Side-chain replacements in a minibinder against a bacterial anti-sigma factor antagonist

The target, an anti-sigma factor antagonist: MEIVTKKEKGAVVVLLNGKLDAGSSPELEKEIDKIAAEGEKHLILDLAQLSYISSAGLRVILAGSKKLKNKQGSLYVSALGSMVREVFEVSGFSSIIPIFPSSDEALKKIG

The starting binder: SESEFDAFIERIKRGELSPEERRYYLRVFLERGELDPERFLKAAFEYDLDAAEAYLEIIEGVF

Predicted structure:
């Protein structure tokens, strides 16, 4: 899995390319931990290029979301494809994670 | 039953579940089709993150 991180106005955008599963989840967890340690409060996961997510991936998003909430921030997701959206809805994650059509829309809401 | 699930949600909000109780009740309510994922995660995310973690472990084979 490839991770591309961009600092934007008011948030950090993290683009994921590939599959978020047990094998790739540690890399995302490390990136979220680094961003939070640098003092960023708002993190947008851009999932436009994510083809698959397992429960291990959901766990990293859960932990990251809580970590940022504890710092008076939030974790947001954007650009869900239909398969990953189904996973979010069936698992109930859509009730606790703000979801946007795109990272640009999320950035507008945060700013 | 719905009243049993409501009571489970209240115990989550009050932090009154042991690790063993979290797994037991999650499995019971999932097996019965009585677990509302949105209500559960809203409560667990706010009040008992370990319950949310246990839920994800239990549903590992679903996704």
């Amino acid at each position: 899995m490839e991770i591309v991180t961009k600092k934007e106005k008011g948030a950090v955008v993290v683009l994921l390319n590939g599959k978020l599963d047990a094998g790739s989840s540690p890399e995302l967890e490390k990136e979220i931990d680094k961003i939070a340690a640098e003092g960023e409060k708002h993190l947008i996961l851009d999932l436009a290029q994510l083809s698959y997510i397992s429960s291990a991936g959901l766990r990293v998003i859960l932990a990251g979301s809580k970590k940022l909430k504890n710092k008076q921030g939030s974790l947001y997701v954007s650009a869900l494809g239909s398969m990953v959206r189904e996973v979010f809805e069936v698992s109930g994650f859509s009730s606790i994670i703000p979801i946007f059509p795109s990272s640009d829309e999320a950035l507008k809401k945060i700013g | 039953s719905e009243s049993e699930f409501d009571a489970f949600i209240e115990r989550i909000k009050r932090g009154e579940l042991s690790p063993e109780e979290r797994r037991y009740y999650l499995r019971v309510f999932l097996e019965r089709g009585e677990l509302d994922p949105e209500r559960f995660l809203k409560a667990a995310f706010e009040y008992d993150l370990d319950a949310a973690e246990a839920y994800l472990e239990i549903i590992e084979g679903v996704f």

Every structure and outcome here comes from computer prediction, and none has been confirmed by experiment.

With L41A+L49H+E60D, the binder is predicted to bind the target far less avidly. In the starting design, L41 rests on target G92 and F93, L49 lies against target L62 and K66, and E60 hydrogen-bonds to target S55. The mutant has no reliable pose, so its contacts cannot be read. Stripping nonpolar surface from both leucine positions is a plausible cause.

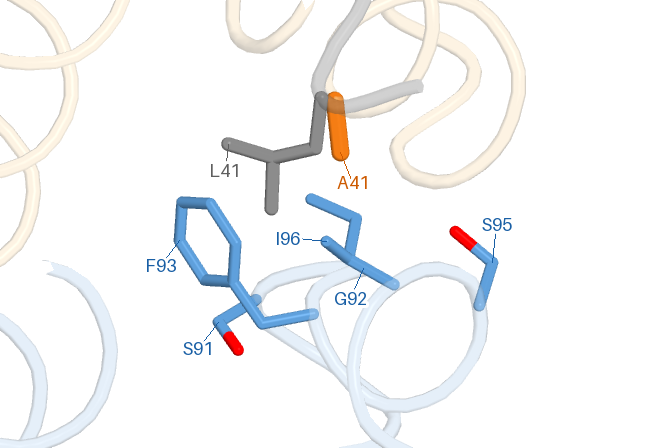
L41A near target G92, F93 and I96, with the old side chain gray, the new one orange and target residues blue. Throughout, dashed lines are the polar contacts of just the one model drawn; the text counts only contacts that most of the models share.

Incorporating L56M+E57L is predicted to reduce affinity. In helix 4, L56 packs against target L58, R59 and F93. Methionine keeps L58 but trades the others for S55 and L62, while L57 also reaches target S55. Binder L41 loses target F93 as well, and uncovering this aromatic ring may cost more than the new contacts return.

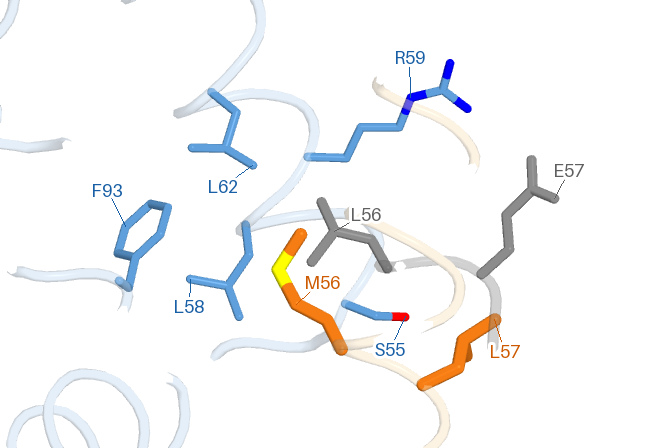
L56M+E57L beside target S55, L58, R59, L62 and F93.

Carrying E38F+L41H+F63Y, the binder forms a predicted interaction far weaker than that of the working design, still the starting sequence. E38 normally touches target S95, and the terminal F63 covers target V87 and S91. No dependable pose emerges to explain the loss, though polar histidine may suit the surface around target F93 poorly.

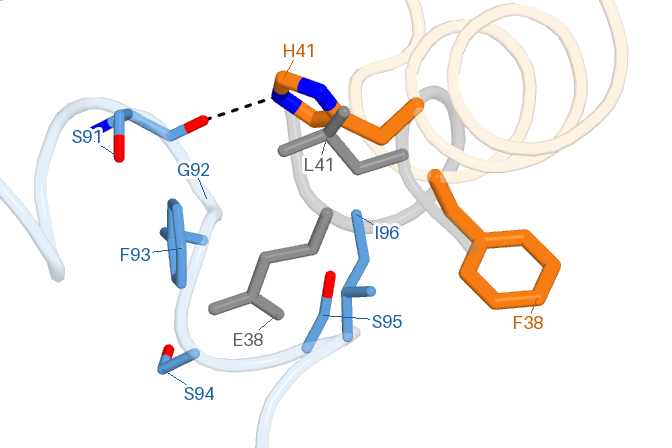
L41H and E38F near target G92, F93 and S95.

Following P37T+F45W+L56Y, modelled binding drops sharply. Position 37 only grazes the target either way, and W45 keeps the contacts of F45 with target L62, S65, K66, K69 and I96. Y56 exchanges target R59 for L62 and S91, and binder L41 again leaves target F93. The larger rings may crowd the interface, but the contacts show no clear culprit.

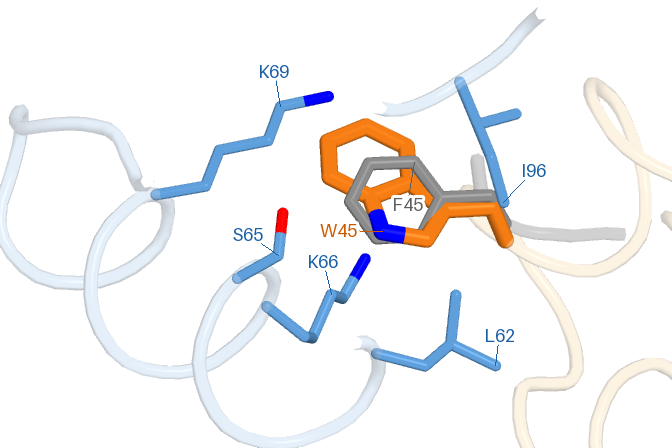
F45W among target L62, S65, K66, K69 and I96.

Predicted binding with L41M+F45Y holds about level. In helix 3, tyrosine's hydroxyl allows a hydrogen bond to target S65, although the ring no longer packs on target K69. M41 exchanges target F93 for I96. Gains and losses may cancel, and the working design stays as it is.

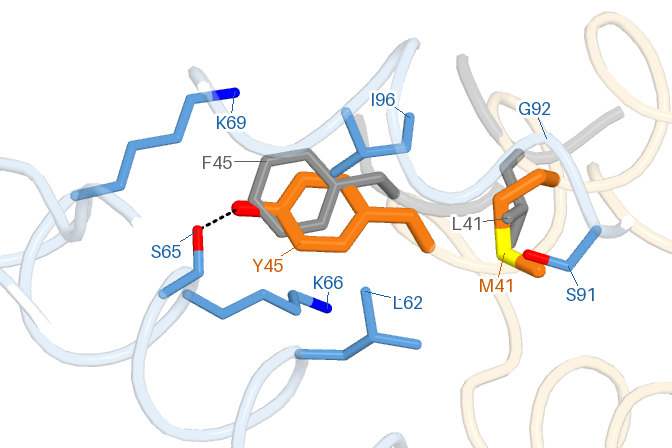
F45Y and L41M with target S65, K66, G92 and I96.

With E38K+K42R+F45Y, the binder is predicted to bind more avidly, and this mutant becomes the working design. Reversing the charge at 38 creates a salt bridge to target E89, where glutamate would have met a like charge, and a backbone hydrogen bond to target S95 also appears. R42 touches target S95 as lysine did. Y45 bonds to target S65 while retaining all of phenylalanine's contacts. Added polar pairing around intact packing probably explains the gain, though the credit cannot be divided.

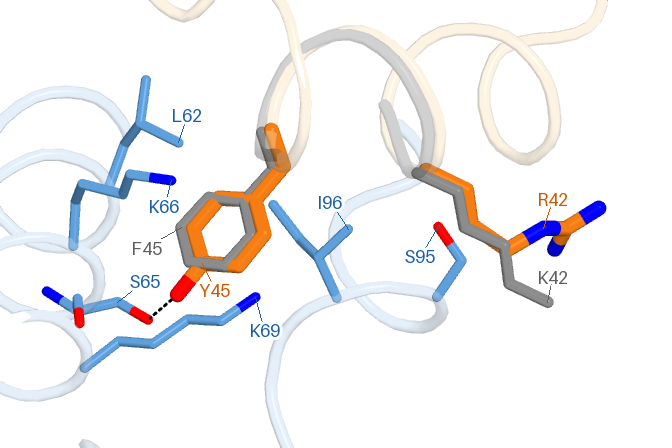
F45Y and K42R beside target S65, K66, S95 and I96.

Incorporating K38D+R42E+F63L is expected to reduce affinity greatly. D38 cannot pair with the acidic target E89, and E42 slips off target S95. F63, which in the working design packs on target S54, V87, V90 and S91, gives way to a leucine without lasting contact. Both ends of the interface loosen, so either could be responsible.

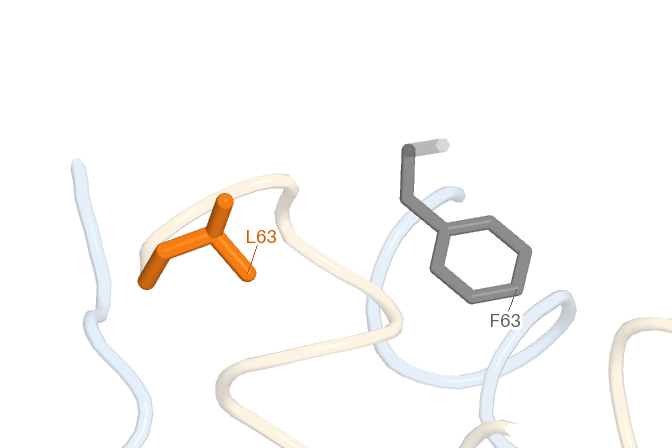
F63L, with the old binder overlaid on the new pose and no target residue near enough to draw.

Carrying Y45K+E60L, the binder makes a weaker computed interaction than the working design does. K45 still bonds to target S65 but loses packing on target K69 and I96, and it puts a positive charge near target K66. L60 gains target S54, S55 and V87, yet the pose shifts and the bridge from binder K38 breaks. A hydrogen bond alone seems a poor substitute for the ring at 45.

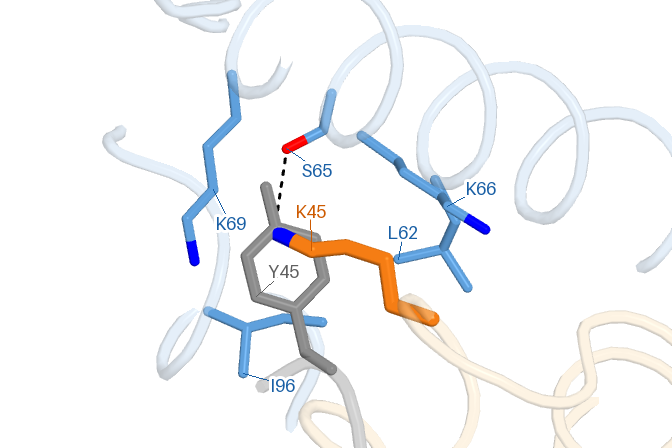
Y45K among target L62, S65, K66, K69 and I96.

Following L56Y+F63K, predicted binding is much reduced. Y56 gives up target R59 and L62 for S55 and S91, and the charged K63 finds no stable partner where phenylalanine covered valines. The binder moves, and its K38 loses target E89. Tyrosine may be too bulky at 56, though it has never been changed alone.

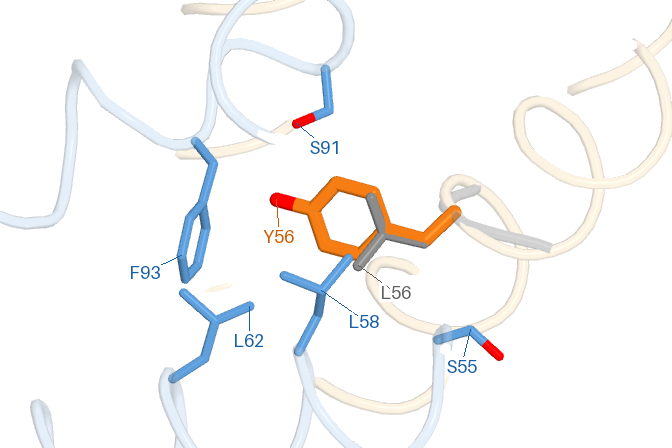
L56Y near target S55, L58, S91 and F93, with the old binder overlaid on the new pose.

Modelled binding with L41E+Y45W+E60M worsens. E41 hydrogen-bonds to target S95 but leaves I96 and sets a charge against F93. W45 bonds to the backbone of target L62 instead of to S65, and M60 spreads over target S54, S55, L58 and V87. The pose shifts and binder K38 loses its contacts, so extra packing at 60 apparently fails to compensate for disturbing helix 3.

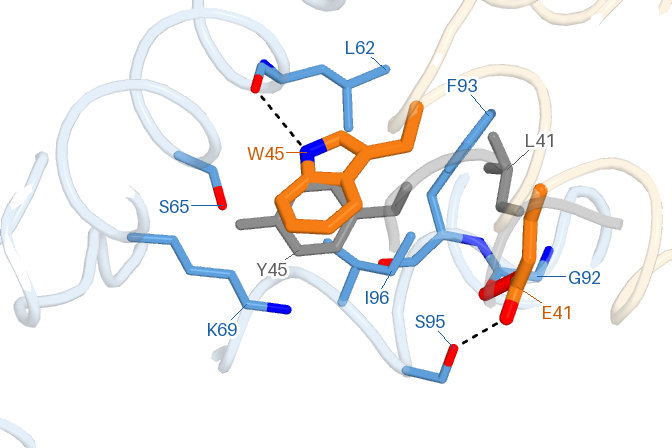
Y45W and L41E with target L62, S65, F93, S95 and I96.

With R42L+L56H+F63Y, the binder is expected to bind much less avidly. L42 lets go of target S95, and Y63 makes no persistent contact. H56 turns toward target S54 and S55, bonding to the latter's backbone and abandoning R59, L62 and F93. In this shifted pose, a polar ring seems unable to do leucine's job of covering hydrophobic residues.

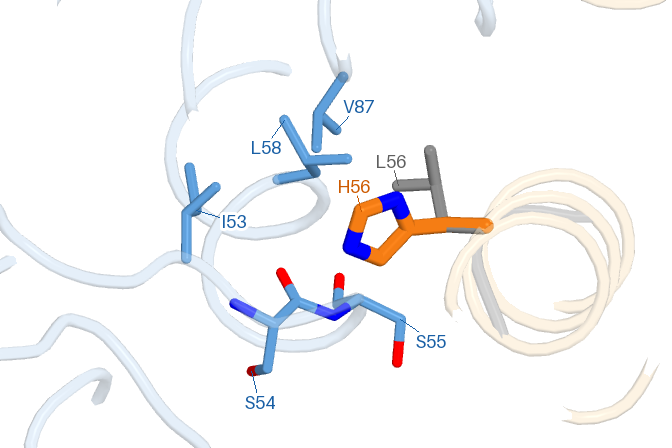
L56H near target S54, S55 and L58, with the old binder overlaid on the new pose.

Incorporating E46D+Y55H+F63H is predicted to cut affinity steeply. The shorter D46 loses glutamate's salt bridge to target K69, which now has the like charge of binder R42 nearby. H55 preserves tyrosine's hydrogen bond to the backbone of target S91, but H63 disengages. The changes at 46 and 63 are therefore the more visible suspects.

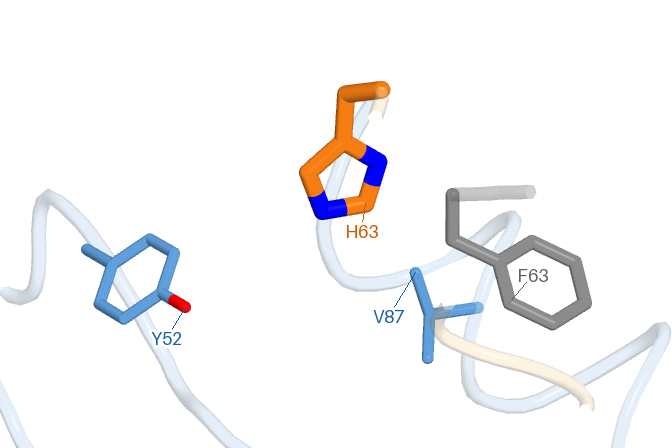
F63H near target Y52 and V87, with the old binder overlaid on the new pose.

Carrying K38E+Y45F+G61E, the binder is modelled to interact more weakly than the working design. Restoring the starting residues at 38 and 45 removes the salt bridge to target E89 and the hydrogen bond to target S65. E61 has no stable contact where glycine brushed target S55. R42 remains, which suggests that it cannot sustain the earlier gain alone, though E61 clouds the comparison.

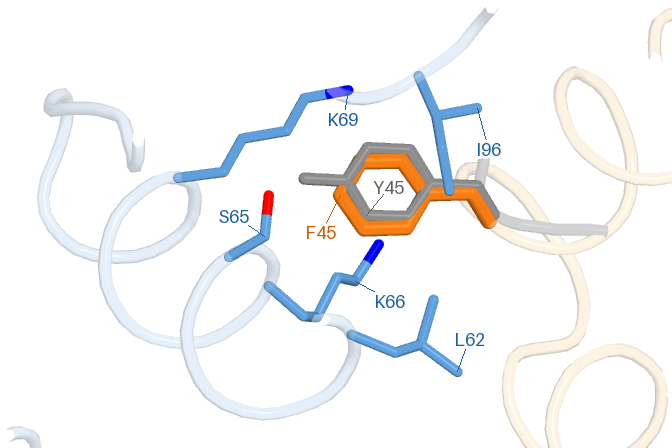
Y45F among target L62, S65, K66, K69 and I96.

Following L49R+F63V, computed binding falls substantially. R49 keeps target K66 but loses L62, replacing a leucine-to-leucine contact with a positive charge beside a lysine. The small V63 only skims the target, and binder Y45 loses some of its hold on target S65 and K66. Less nonpolar packing at both replaced positions is a likely explanation.

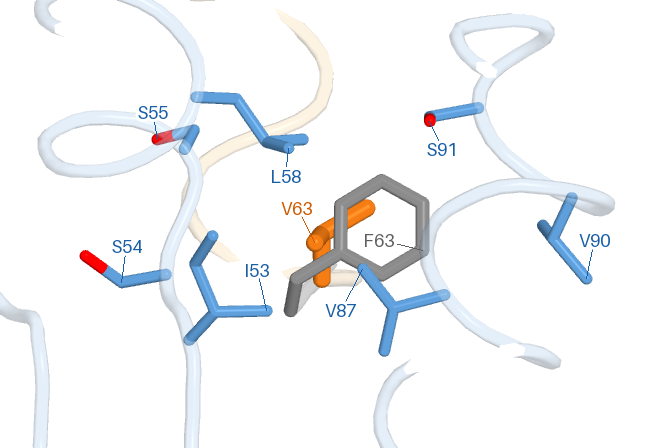
F63V near target S54, S55, L58 and V87.

Predicted binding with K38L+A52M worsens greatly. Leucine has no charge to offer target E89 and scarcely reaches target S95. M52 touches only target L62, as alanine did, so its bulk brings no new partner. Binder L41, R42 and Y45 each shed contacts too, suggesting a general loosening of helix 3.

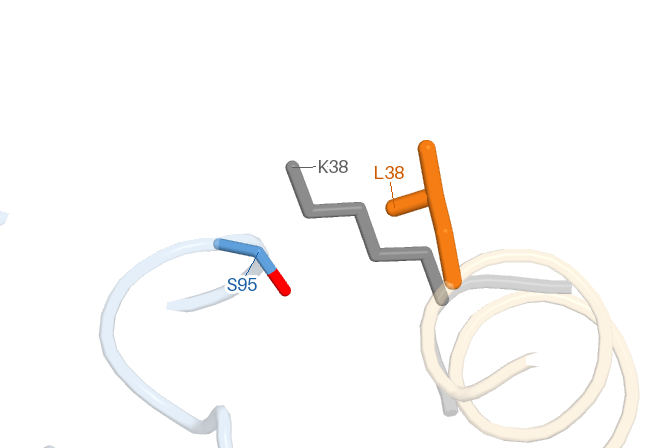
K38L beside target S95, with the old binder overlaid on the new pose.

With Y45L+E46D+F63Y, the binder is predicted to bind far less avidly. L45 retains target L62 and K66 but leaves S65, K69 and I96. Y63 is again disengaged, and binder K38 loses target E89. This time D46 does bridge to target K69, so aspartate can reach, but that pair seems unable to offset the loss of broad aromatic packing.

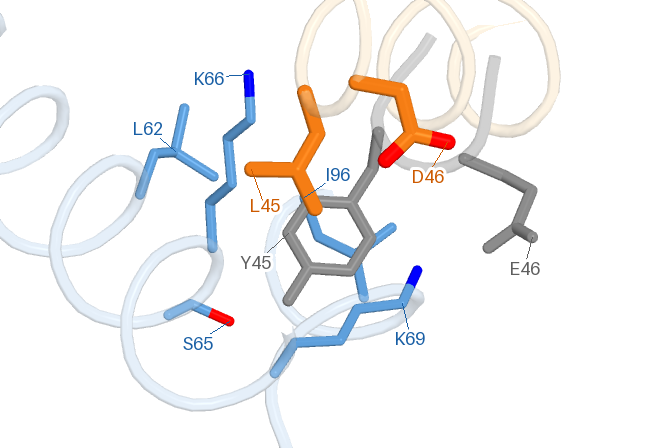
Y45L and E46D with target L62, S65, K66, K69 and I96.

Incorporating P37T+K38L is expected to reduce affinity markedly. T37 is as peripheral as proline, while L38 again forfeits the links to target E89 and S95. The pose shifts and binder L41 loses target F93. The two mutants containing L38 suggest that lysine helps position helix 3, although losing proline could also matter here.

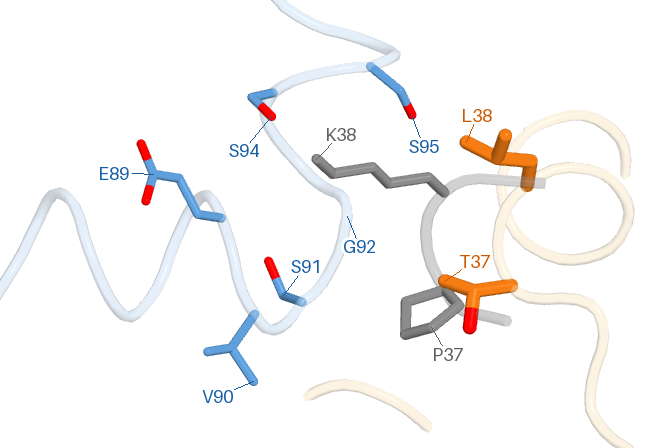
K38L and P37T near target E89, G92 and S95.

Carrying E60D+F63L, the binder forms a stronger predicted interaction than the working design, and this mutant takes its place. E60 had come to barely reach target S55, whereas the shorter D60 packs against it and hydrogen-bonds to it. L63 also settles on target S55, giving up phenylalanine's wider contacts. The tail may fit better this way, though the contacts explain the gain only partly. Both replacements appeared earlier in much poorer mutants, which suggests that accompanying changes can mask a useful one.

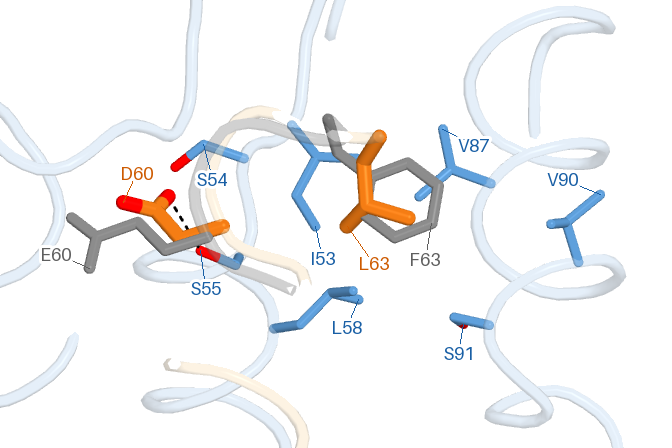
F63L and E60D with target S54, S55, V87 and S91.

The best design carries E38K+K42R+F45Y+E60D+F63L. It has a confidently modelled interface and is predicted to bind far better than the starting binder.

Its sequence: SESEFDAFIERIKRGELSPEERRYYLRVFLERGELDPKRFLRAAYEYDLDAAEAYLEIIDGVL

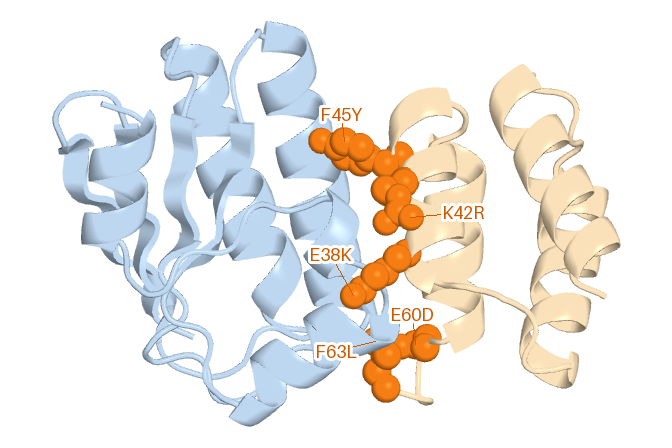
The final complex, with the target pale blue, the binder pale orange and the side chains that differ from the start as orange spheres.

For this target, the predictions favor a nonpolar center with well-matched polar contacts around it. Binder leucines at 41, 49 and 56, with a small alanine at 52, cover target L58, L62, F93 and I96. Position 45 is best served by tyrosine, which spans target L62 to I96 while hydrogen-bonding to S65. Around this center, the models favor lysine at 38 for target E89, a long basic side chain at 42 against target S95, glutamate at 46 for target K69, and tyrosine at 55 for the backbone of target S91. In the tail, aspartate at 60 and leucine at 63 together engage target S55.

The same predictions argue against charged or polar residues at the central leucine positions, a bulky ring at 56, tryptophan or a nonaromatic residue at 45, acidic or nonpolar residues at 38, and polar residues at 63. Since every mutant combines several replacements, these are tendencies, and a new contact looks most worthwhile when the existing pose survives it.